Engineer: The target is the bacterial LPS export ABC transporter periplasmic protein LptC.

Target sequence: MAQERVALGLAALLSVACAKDLPPPPEGASQTMIDFTMTQTAKGSRIWTLNSPRARVTLEGAALLEKPEVKFYRKGQHASTARSRTASVRGDGKDVALVGDVVIIAPRDKTTLRTQHLNYDSKAERFRTDDSVVVERPDAVLRGRGLEADAALTDITIYRQETRIRQDPKKR

Starting minibinder sequence: MAIITLPLGGPDPIPARVEEYEVDPASDEAVLKAVAVEPEDGDDSTHITFDGRVTLDEFRRLLA

This is the structural model for those sequences.
């Protein structure tokens, strides 16, 4: 009779419980922009390009750009790429604030910066944070609190350096 | 002709001029291209361009 249905009934219910989803947006948030790119240009040169799958407005009225990827430029050339949980663009588009598990990768000197909050001042072309940072280069790992750096992460100042761990110098 | 406010998360939202849009009723979204220009005039003006989608409900609200 219906032999093909015996195995599906109970086992299928257990298998469906394994379906995965993206997290829903926080309660009260609304989706405003979808799969978008924003680019700031100054004096005919790109300063930054931001891509995000979603922007939303919180109950407080703030706009949050989710899962951003931001490319930063120096003299019109790609200098670094950043990712974080969220971003916002403030002050006439002159400031990009990155929040949550911030990672910046600058390929020129193979530098990686990790922190929890990072601002980019587009006019000064400088990254700044007051938070704990980890800067990794081929020859060293630096930890500290507070940082200022250029867009390419070649000129880095750590205000309160806590540790420096020397690495293999083969990459001189 | 249409002006929208880009949701940039600051106390001074940036008005943007909509350059193009297409309404897609099947997806309930609009595809937008918009340009926000800072008040500082001259050859060295700073501007932000936007290219992406918004929900139709949000698009209508931004136009009102």
């Amino acid at each position: 009779m219906a032999q093909e249905r015996v195995a599906l009934g109970l086992a299928a219910l257990l298998s469906v419980a394994c379906a995965k989803d993206l997290p829903p947006p926080p309660e009260g948030a609304s989706q405003t922009m979808i799969d978008f790119t924003m680019t700031q240009t100054a004096k005919g040169s790109r300063i930054w390009t931001l891509n995000s799958p979603r922007a939303r407005v919180t109950l407080e009225g703030a706009a949050l750009l989710e899962k951003p990827e931001v490319k930063f430029y120096r003299k019109g050339q790609h200098a670094s790429t950043a990712r974080s949980r969220t971003a916002s663009v403030r002050g006439d588009g002159k400031d990009v604030a990155l929040v949550g598990d911030v990672v910046i990768i600058a390929p020129r000197d193979k530098t990686t910066l990790r922190t929890q909050h990072l601002n980019y001042d587009s006019k000064a072309e400088r990254f700044r944070t007051d938070d704990s940072v980890v800067v990794e280069r081929p020859d060293a790992v630096l930890r500290g609190r507070g940082l200022e750096a250029d867009a390419a992460l070649t000129d880095i100042t750590i205000y309160r350096q806590e540790t420096r761990i020397r690495q293999d110098p083969k990459k001189r | 002709m249409a002006i929208i406010t880009l949701p940039l998360g600051g106390p001074d939202p940036i008005p943007a001029r909509v350059e193009e849009y297409e309404v897609d009723p099947a997806s309930d979204e609009a595809v937008l291209k918009a340009v926000a220009v800072e008040p500082e005039d001259g050859d060295d003006s700073t501007h932000i361009t936007f290219d992406g989608r918004v929900t139709l409900d949000e698009f209508r609200r931004l136009l009102a």

Analyst: Every structure and outcome discussed here is a prediction, and none is measured.

Engineer: What happens in the first trial, with arginine in place of Pro7 and serine in place of Ala26, both in binder loops?

Analyst: Predicted binding is reduced, so the starting design remains the current lead. Pro7 rests against target Met33, whereas arginine only grazes target Gln31, Val57, Gly61 and Ala63. Binder Phe50 also loses target Met33. Position 26 has no steady contact either way, so trading a compact nonpolar ring for a long charged chain is the likelier cause.

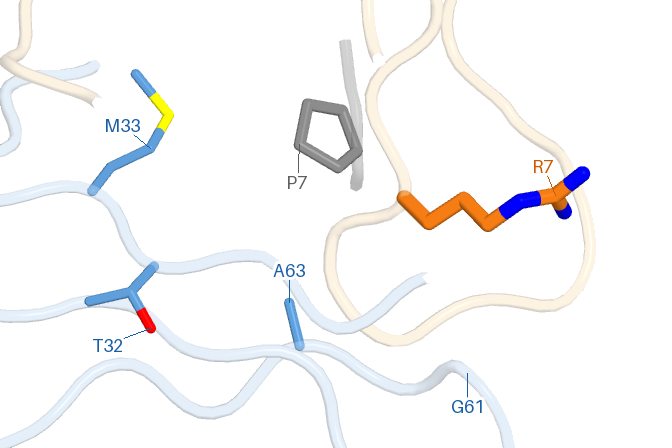
Arginine (orange) in place of binder Pro7 (gray), with target Thr32, Met33, Gly61 and Ala63 in blue. Here and below, any dashes link polar atoms that lie close in one sampled model; the discussion ignores those that don't recur across predictions.

Engineer: How about serine in place of Ile48 and glutamate in place of Asp51, in the binder's fourth strand?

Analyst: That ranks worse. Ile48 lies against target Gln40, Trp48 and Gly93, while serine offers only a hydrogen bond to Gln40. Position 51 keeps its backbone hydrogen bond with target Thr37. The new polar contact probably fails to make up for the lost packing.

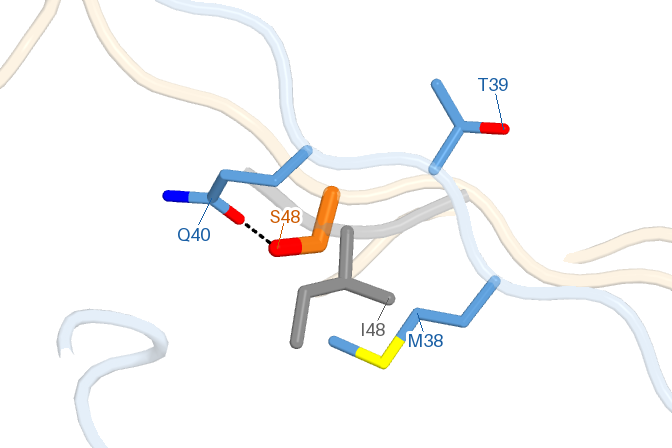
Serine in place of binder Ile48, with target Met38, Thr39 and Gln40.

Engineer: And arginine in place of His47 with tyrosine in place of Phe50, on the same strand?

Analyst: The modelled interaction gets much weaker, and the binder cannot be placed reliably. In the current lead, His47 pairs its backbone with target Thr41, and Phe50 sits among target Met33, Phe36 and Met38. A hydroxyl may be unwelcome in that greasy patch, though either mutation could be responsible.

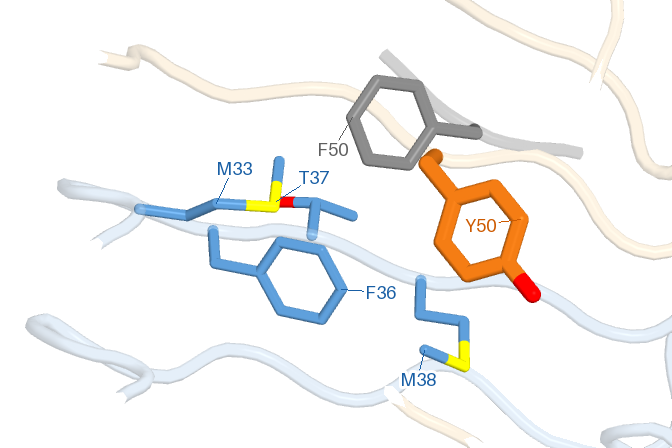
Tyrosine in place of binder Phe50, with target Met33, Phe36, Thr37 and Met38.

Engineer: What about isoleucine in place of Val54 in the binder's fourth strand, plus glutamate in place of Arg61 in its helix?

Analyst: Predicted binding is improved, and this becomes the current lead. Val54 touches target Met33, while the larger isoleucine meets target Gln31. Position 61 has no steady contact before or after. Binder Thr5, Leu6 and Pro13 gain contacts with target Val57, Met38 and Glu60 respectively, although binder Ile48 loses target Gly93. The broader packing may explain the gain, but neither mutation can be credited alone.

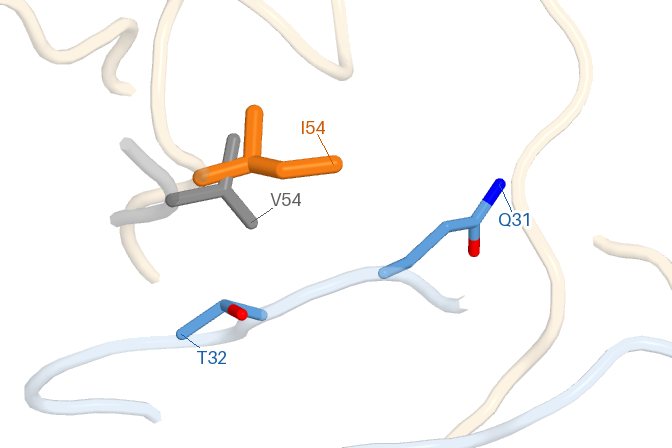
Isoleucine in place of binder Val54, with target Gln31 and Thr32.

Engineer: Next comes aspartate in place of Glu29 in the binder's third strand, with leucine in place of Arg53 in its fourth. How does that fare?

Analyst: It ranks far worse, with no dependable bound arrangement. Both original residues lean on target Ile34, and Arg53 also makes a backbone hydrogen bond with it. Shortening one side chain and removing the other's charge may unsettle that region.

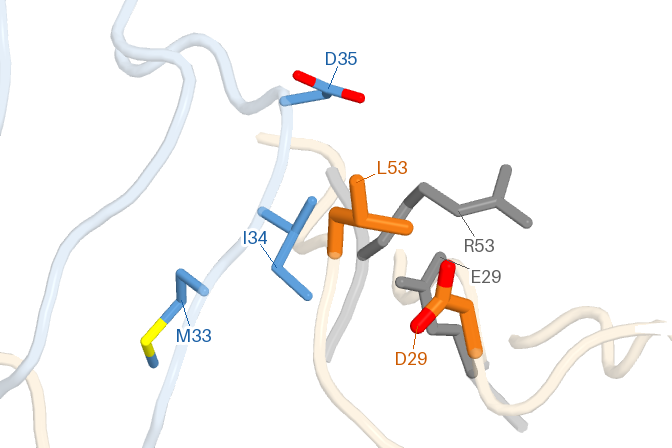
Leucine in place of binder Arg53 and aspartate in place of Glu29, with target Met33, Ile34 and Asp35.

Engineer: Suppose the binder has aspartate in place of loop residue Leu8, and leucine in place of Phe50?

Analyst: Predicted binding is sharply reduced, and the binder's position becomes uncertain. Leu8 covers target Met38 and Val89, while Phe50 covers target Met33, Phe36 and Met38. A charge at one position and a smaller side chain at the other plausibly leave this hydrophobic surface poorly matched.

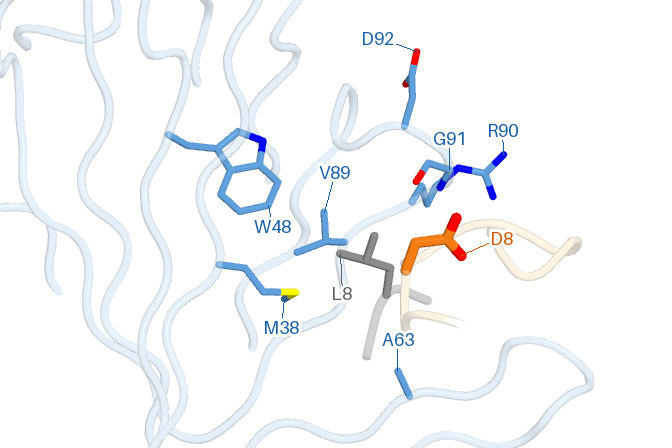
Aspartate in place of binder Leu8, with target residues including Met38, Trp48, Ala63 and Val89.

Engineer: What of histidine in place of Gly10 in a binder loop, with aspartate in place of Gly52 in the fourth strand?

Analyst: This pair ranks far worse and yields no trustworthy complex. Gly10 skims target Glu60, Gly61, Val89 and Arg90, and Gly52 skims target Ile34, Asp35 and Phe36. Histidine might crowd the loop, or aspartate might be repelled by target Asp35.

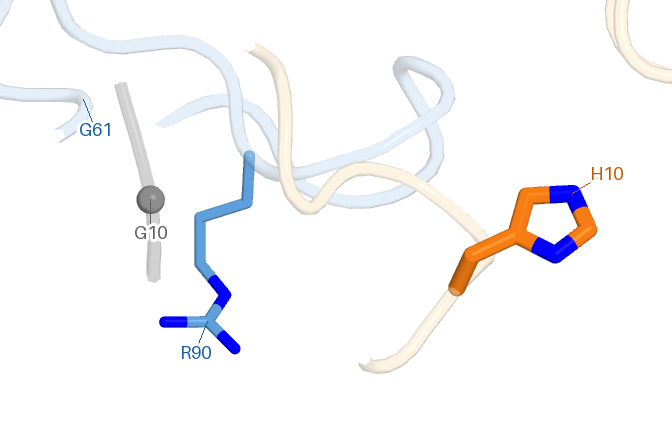
Histidine in place of binder Gly10, with target Gly61 and Arg90.

Engineer: How does the binder do with glutamate in place of Pro7 and, in its second strand, leucine in place of Val18?

Analyst: The modelled interaction gets far weaker. In the current lead, Pro7 nestles among target Met33, Phe36, Met38, Ala55 and Val57. Glutamate merely brushes target Gln31, Val57 and Gly61, and the binder shifts, gaining a salt bridge from its Arg53 to target Asp35 but losing packing elsewhere. Position 18 makes no steady contact. As with arginine, charge at position 7 seems ill suited to this nonpolar site.

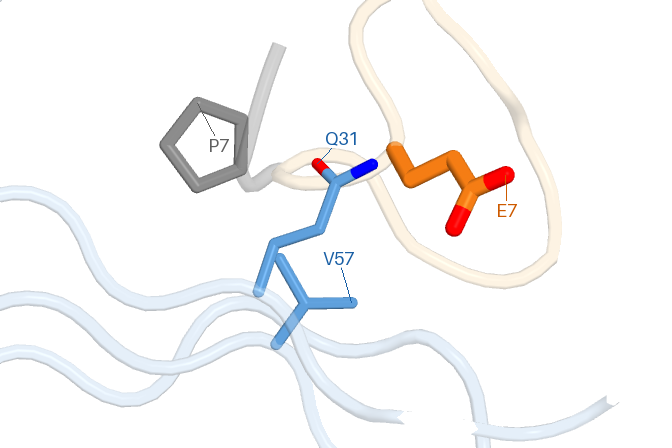
Glutamate in place of binder Pro7, with target Gln31 and Val57.

Engineer: And leucine in place of Tyr21 in the binder's second strand, with arginine in place of Glu29?

Analyst: That ranks worse. Arginine gives up the contact Glu29 has with target Ile34, while position 21 has no steady contact in either form. The binder shifts, and its Thr5 and Leu6 lose contacts with target Gln31, Val57 and Met38. These losses may explain the drop, though removing the tyrosine could also affect the binder's fold.

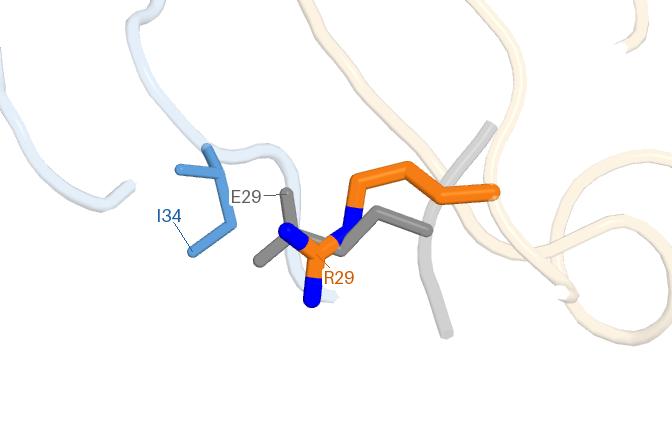
Arginine in place of binder Glu29, with target Ile34.

Engineer: What follows from lysine in place of His47 and tryptophan in place of Thr49, along the binder's fourth strand?

Analyst: Predicted binding is greatly reduced. Both backbone hydrogen bonds, to target Thr41 and Thr39, survive, but the histidine's additional bond to Thr41 disappears. The binder moves, and its Thr5 and Leu6 again lose contacts. Preserved strand pairing is apparently not enough.

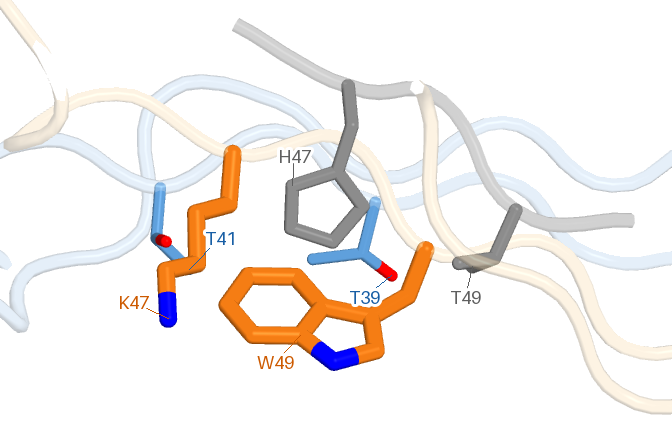
Tryptophan in place of binder Thr49 and lysine in place of His47, with target Thr39 and Thr41.

Engineer: What if arginine in place of Glu29 comes with arginine in place of Glu58, in the binder's helix?

Analyst: The design ranks far worse, and its docking is unresolved. Glu29 touches target Ile34. Glu58 lies against target Gln31, hydrogen bonds to target Thr32 and forms a salt bridge with target Arg56. Reversing its charge could turn that attraction into repulsion.

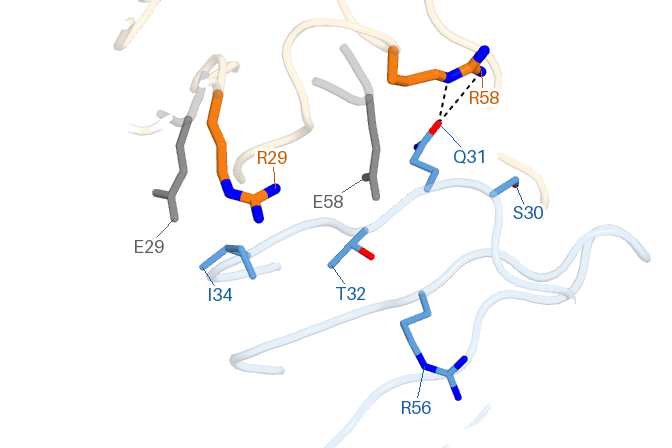
Arginine in place of both binder Glu58 and Glu29, with target Ser30, Gln31, Thr32, Ile34 and Arg56.

Engineer: How about alanine in place of binder loop residue Pro13, with serine in place of Gly52?

Analyst: The modelled interaction gets much weaker, leaving no reliable geometry. Pro13 rests on target Leu59 and Glu60, so alanine may sacrifice both packing and loop rigidity. Serine also adds a polar group near target Ile34 and Phe36, and the two effects cannot be separated.

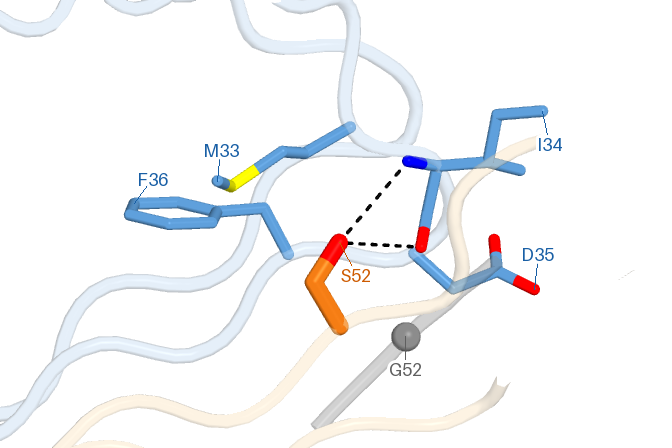
Serine in place of binder Gly52, with target Met33, Ile34, Asp35 and Phe36.

Engineer: And tryptophan in place of Ala2 with threonine in place of Gly10, both in binder loops?

Analyst: Predicted binding is heavily reduced, with no clear placement. Ala2 has no steady contact and Gly10 only glancing ones, so contacts explain little. Since histidine at position 10 also accompanies a large drop, the loop may need glycine's small size or flexibility.

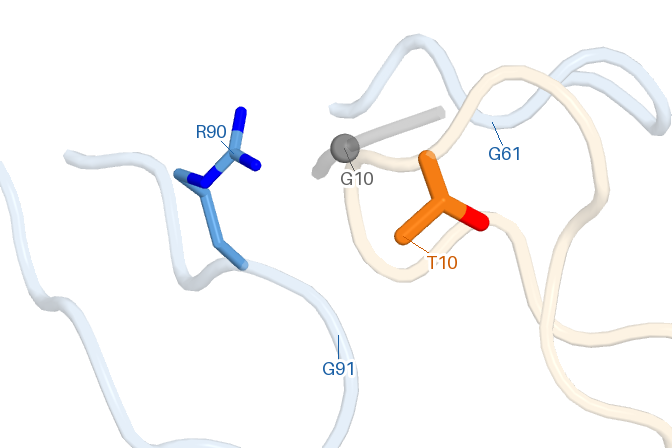
Threonine in place of binder Gly10, with target Gly61, Arg90 and Gly91.

Engineer: What does the binder make of phenylalanine in place of Gly52 and aspartate in place of Glu58?

Analyst: The modelled interaction gets stronger, and both mutations join the current lead. Where glycine hardly reaches the target, phenylalanine settles against target Met33 and Phe36. Aspartate keeps the contact with target Gln31 and the bond to the target Thr32 backbone, but loses the other Thr32 bond and the salt bridge to target Arg56. The binder shifts: its Thr5 and Leu6 lose contacts, its Pro7 gains a backbone hydrogen bond with target Ala63, and its Leu8 meets target Phe36 and Ala63. The ring plausibly covers hydrophobic surface that aspartate or serine at 52 cannot, though its effect is not isolated.

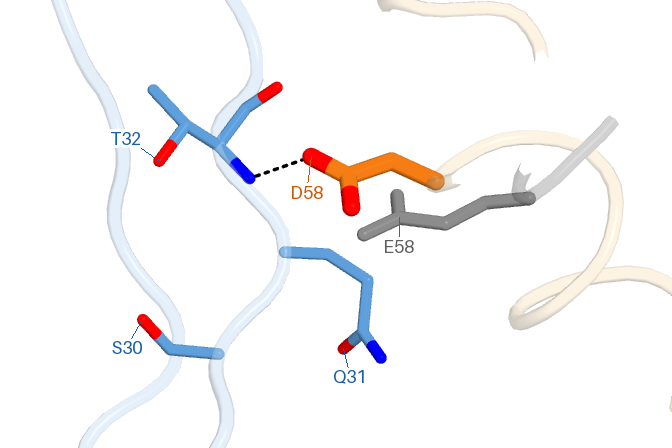
Aspartate in place of binder Glu58, with target Ser30, Gln31 and Thr32.

Engineer: Then what about methionine in place of Arg53, with tyrosine in place of Arg60 in the binder's helix?

Analyst: It ranks worse. Methionine preserves the backbone bond and packing with target Ile34, and position 60 has no steady contact either way. The cost may be indirect, since binder Asp58 loses its bond to target Thr32, and binder Glu61 and Leu62 come away from target Gln31.

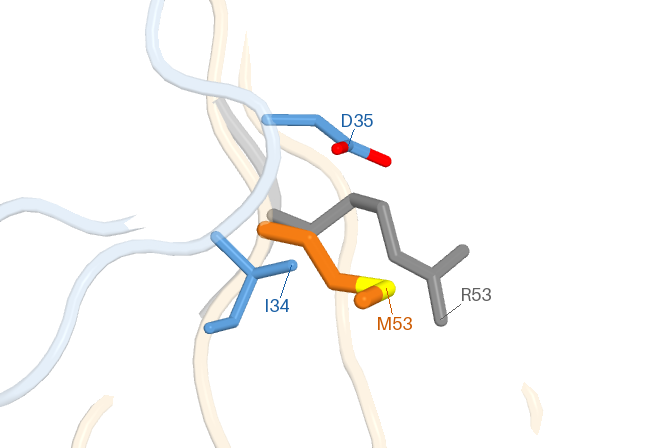
Methionine in place of binder Arg53, with target Ile34 and Asp35.

Engineer: How do valine in place of Arg60 and glutamine in place of Glu61 do in that helix?

Analyst: Predicted binding is essentially unchanged, and the current lead stays. Position 60 still makes no steady contact, and glutamine lies against target Gln31 as glutamate does. Neither charge appears essential, at least when both go together.

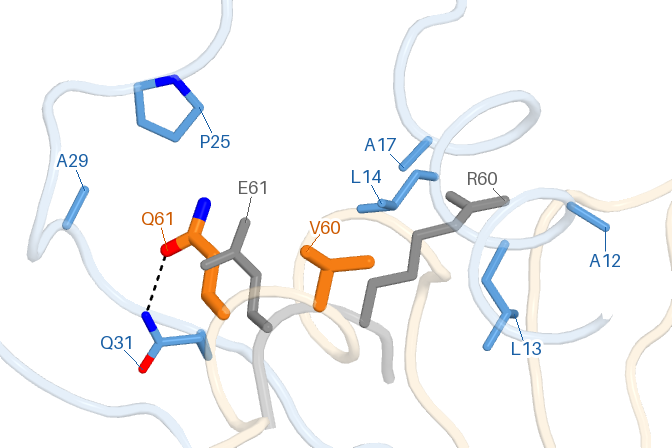
Glutamine in place of binder Glu61 and valine in place of Arg60, with target residues including Pro25, Ala29 and Gln31.

Engineer: And histidine in place of Thr49 with tyrosine in place of Phe52, in the binder's fourth strand?

Analyst: That ranks far worse. Histidine keeps the backbone bond to target Thr39, and tyrosine still meets target Met33 and Phe36. Binder Glu61 and Leu62 lose target Gln31, but other packing is gained, so the contacts do not readily explain so large a drop. The added hydroxyl may be costly, or position 49 may dislike bulk, as the tryptophan trial also suggests.

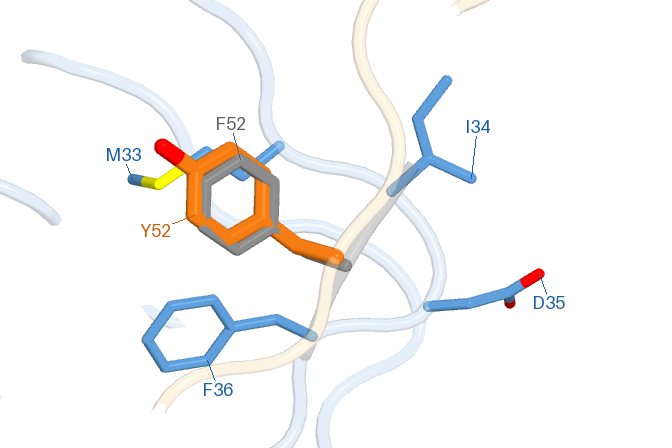
Tyrosine in place of binder Phe52, with target Met33, Ile34, Asp35 and Phe36.

Engineer: What happens with serine in place of both Arg53 and Ile54 on that strand?

Analyst: The modelled interaction gets weaker. Ser53 keeps the backbone bond with target Ile34 and adds another hydrogen bond, but loses the packing there. Ile54 by now only grazes target Thr32 and Met33, and serine grazes just Thr32. Binder Glu61 also leaves target Gln31. Again, a hydrogen bond seems a poor exchange for packing.

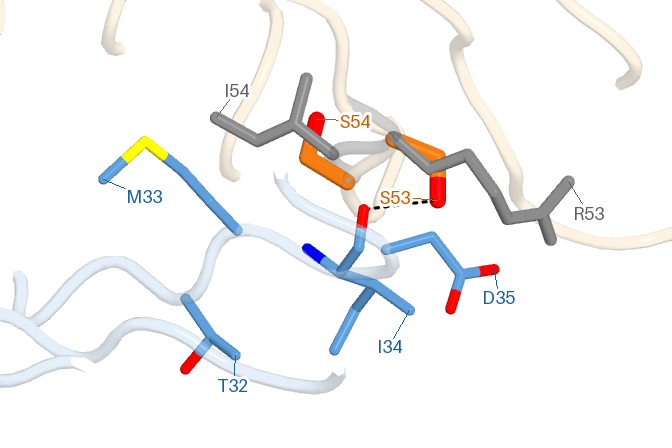
Serine in place of binder Arg53 and Ile54, with target Thr32, Met33, Ile34 and Asp35.

Engineer: Which design comes out best overall?

Analyst: The one with isoleucine in place of Val54, glutamate in place of Arg61, phenylalanine in place of Gly52 and aspartate in place of Glu58. It ranks far better than the start, and its interface is predicted with confidence.

Final sequence: MAIITLPLGGPDPIPARVEEYEVDPASDEAVLKAVAVEPEDGDDSTHITFDFRITLDDFRELLA

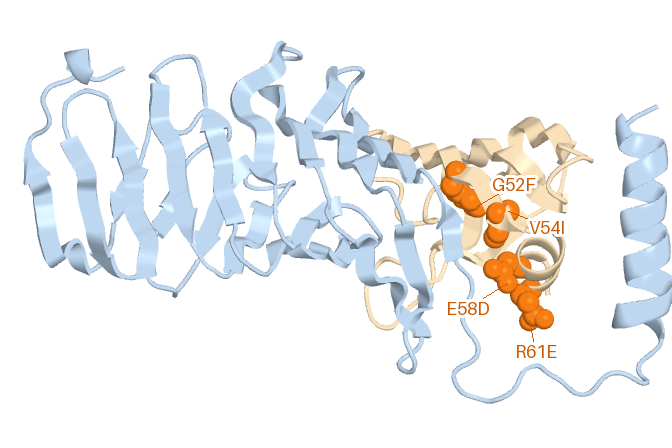
The whole final complex, with the target in pale blue, the binder in pale orange and side chains that differ from the start as orange spheres.

Engineer: So what does this target want from a binder?

Analyst: The predictions favor a paired strand backed by hydrophobic side chains, although mutations made in pairs leave individual preferences as inferences. Binder His47, Thr49, Asp51 and Arg53 make backbone hydrogen bonds with target Thr41, Thr39, Thr37 and Ile34. Binder Ile48, Phe50 and Phe52 cover the target's Met33, Phe36 and Met38 patch. Nonpolar Pro7 and Leu8 in the binder loop extend that cover to target Val57 and Ala63. In the binder's helix, Asp58, Glu61 and Leu62 gather around target Gln31, with an acidic residue favored at 58 and glutamine tolerated at 61.

They also favor keeping the binder's Gly10, Glu29, His47 and Arg53. The changes to avoid in the binder are charges at 7 or 8, a small polar residue at 48 or 52, tyrosine at 50 or 52, bulky rings at 49 and a positive charge at 58.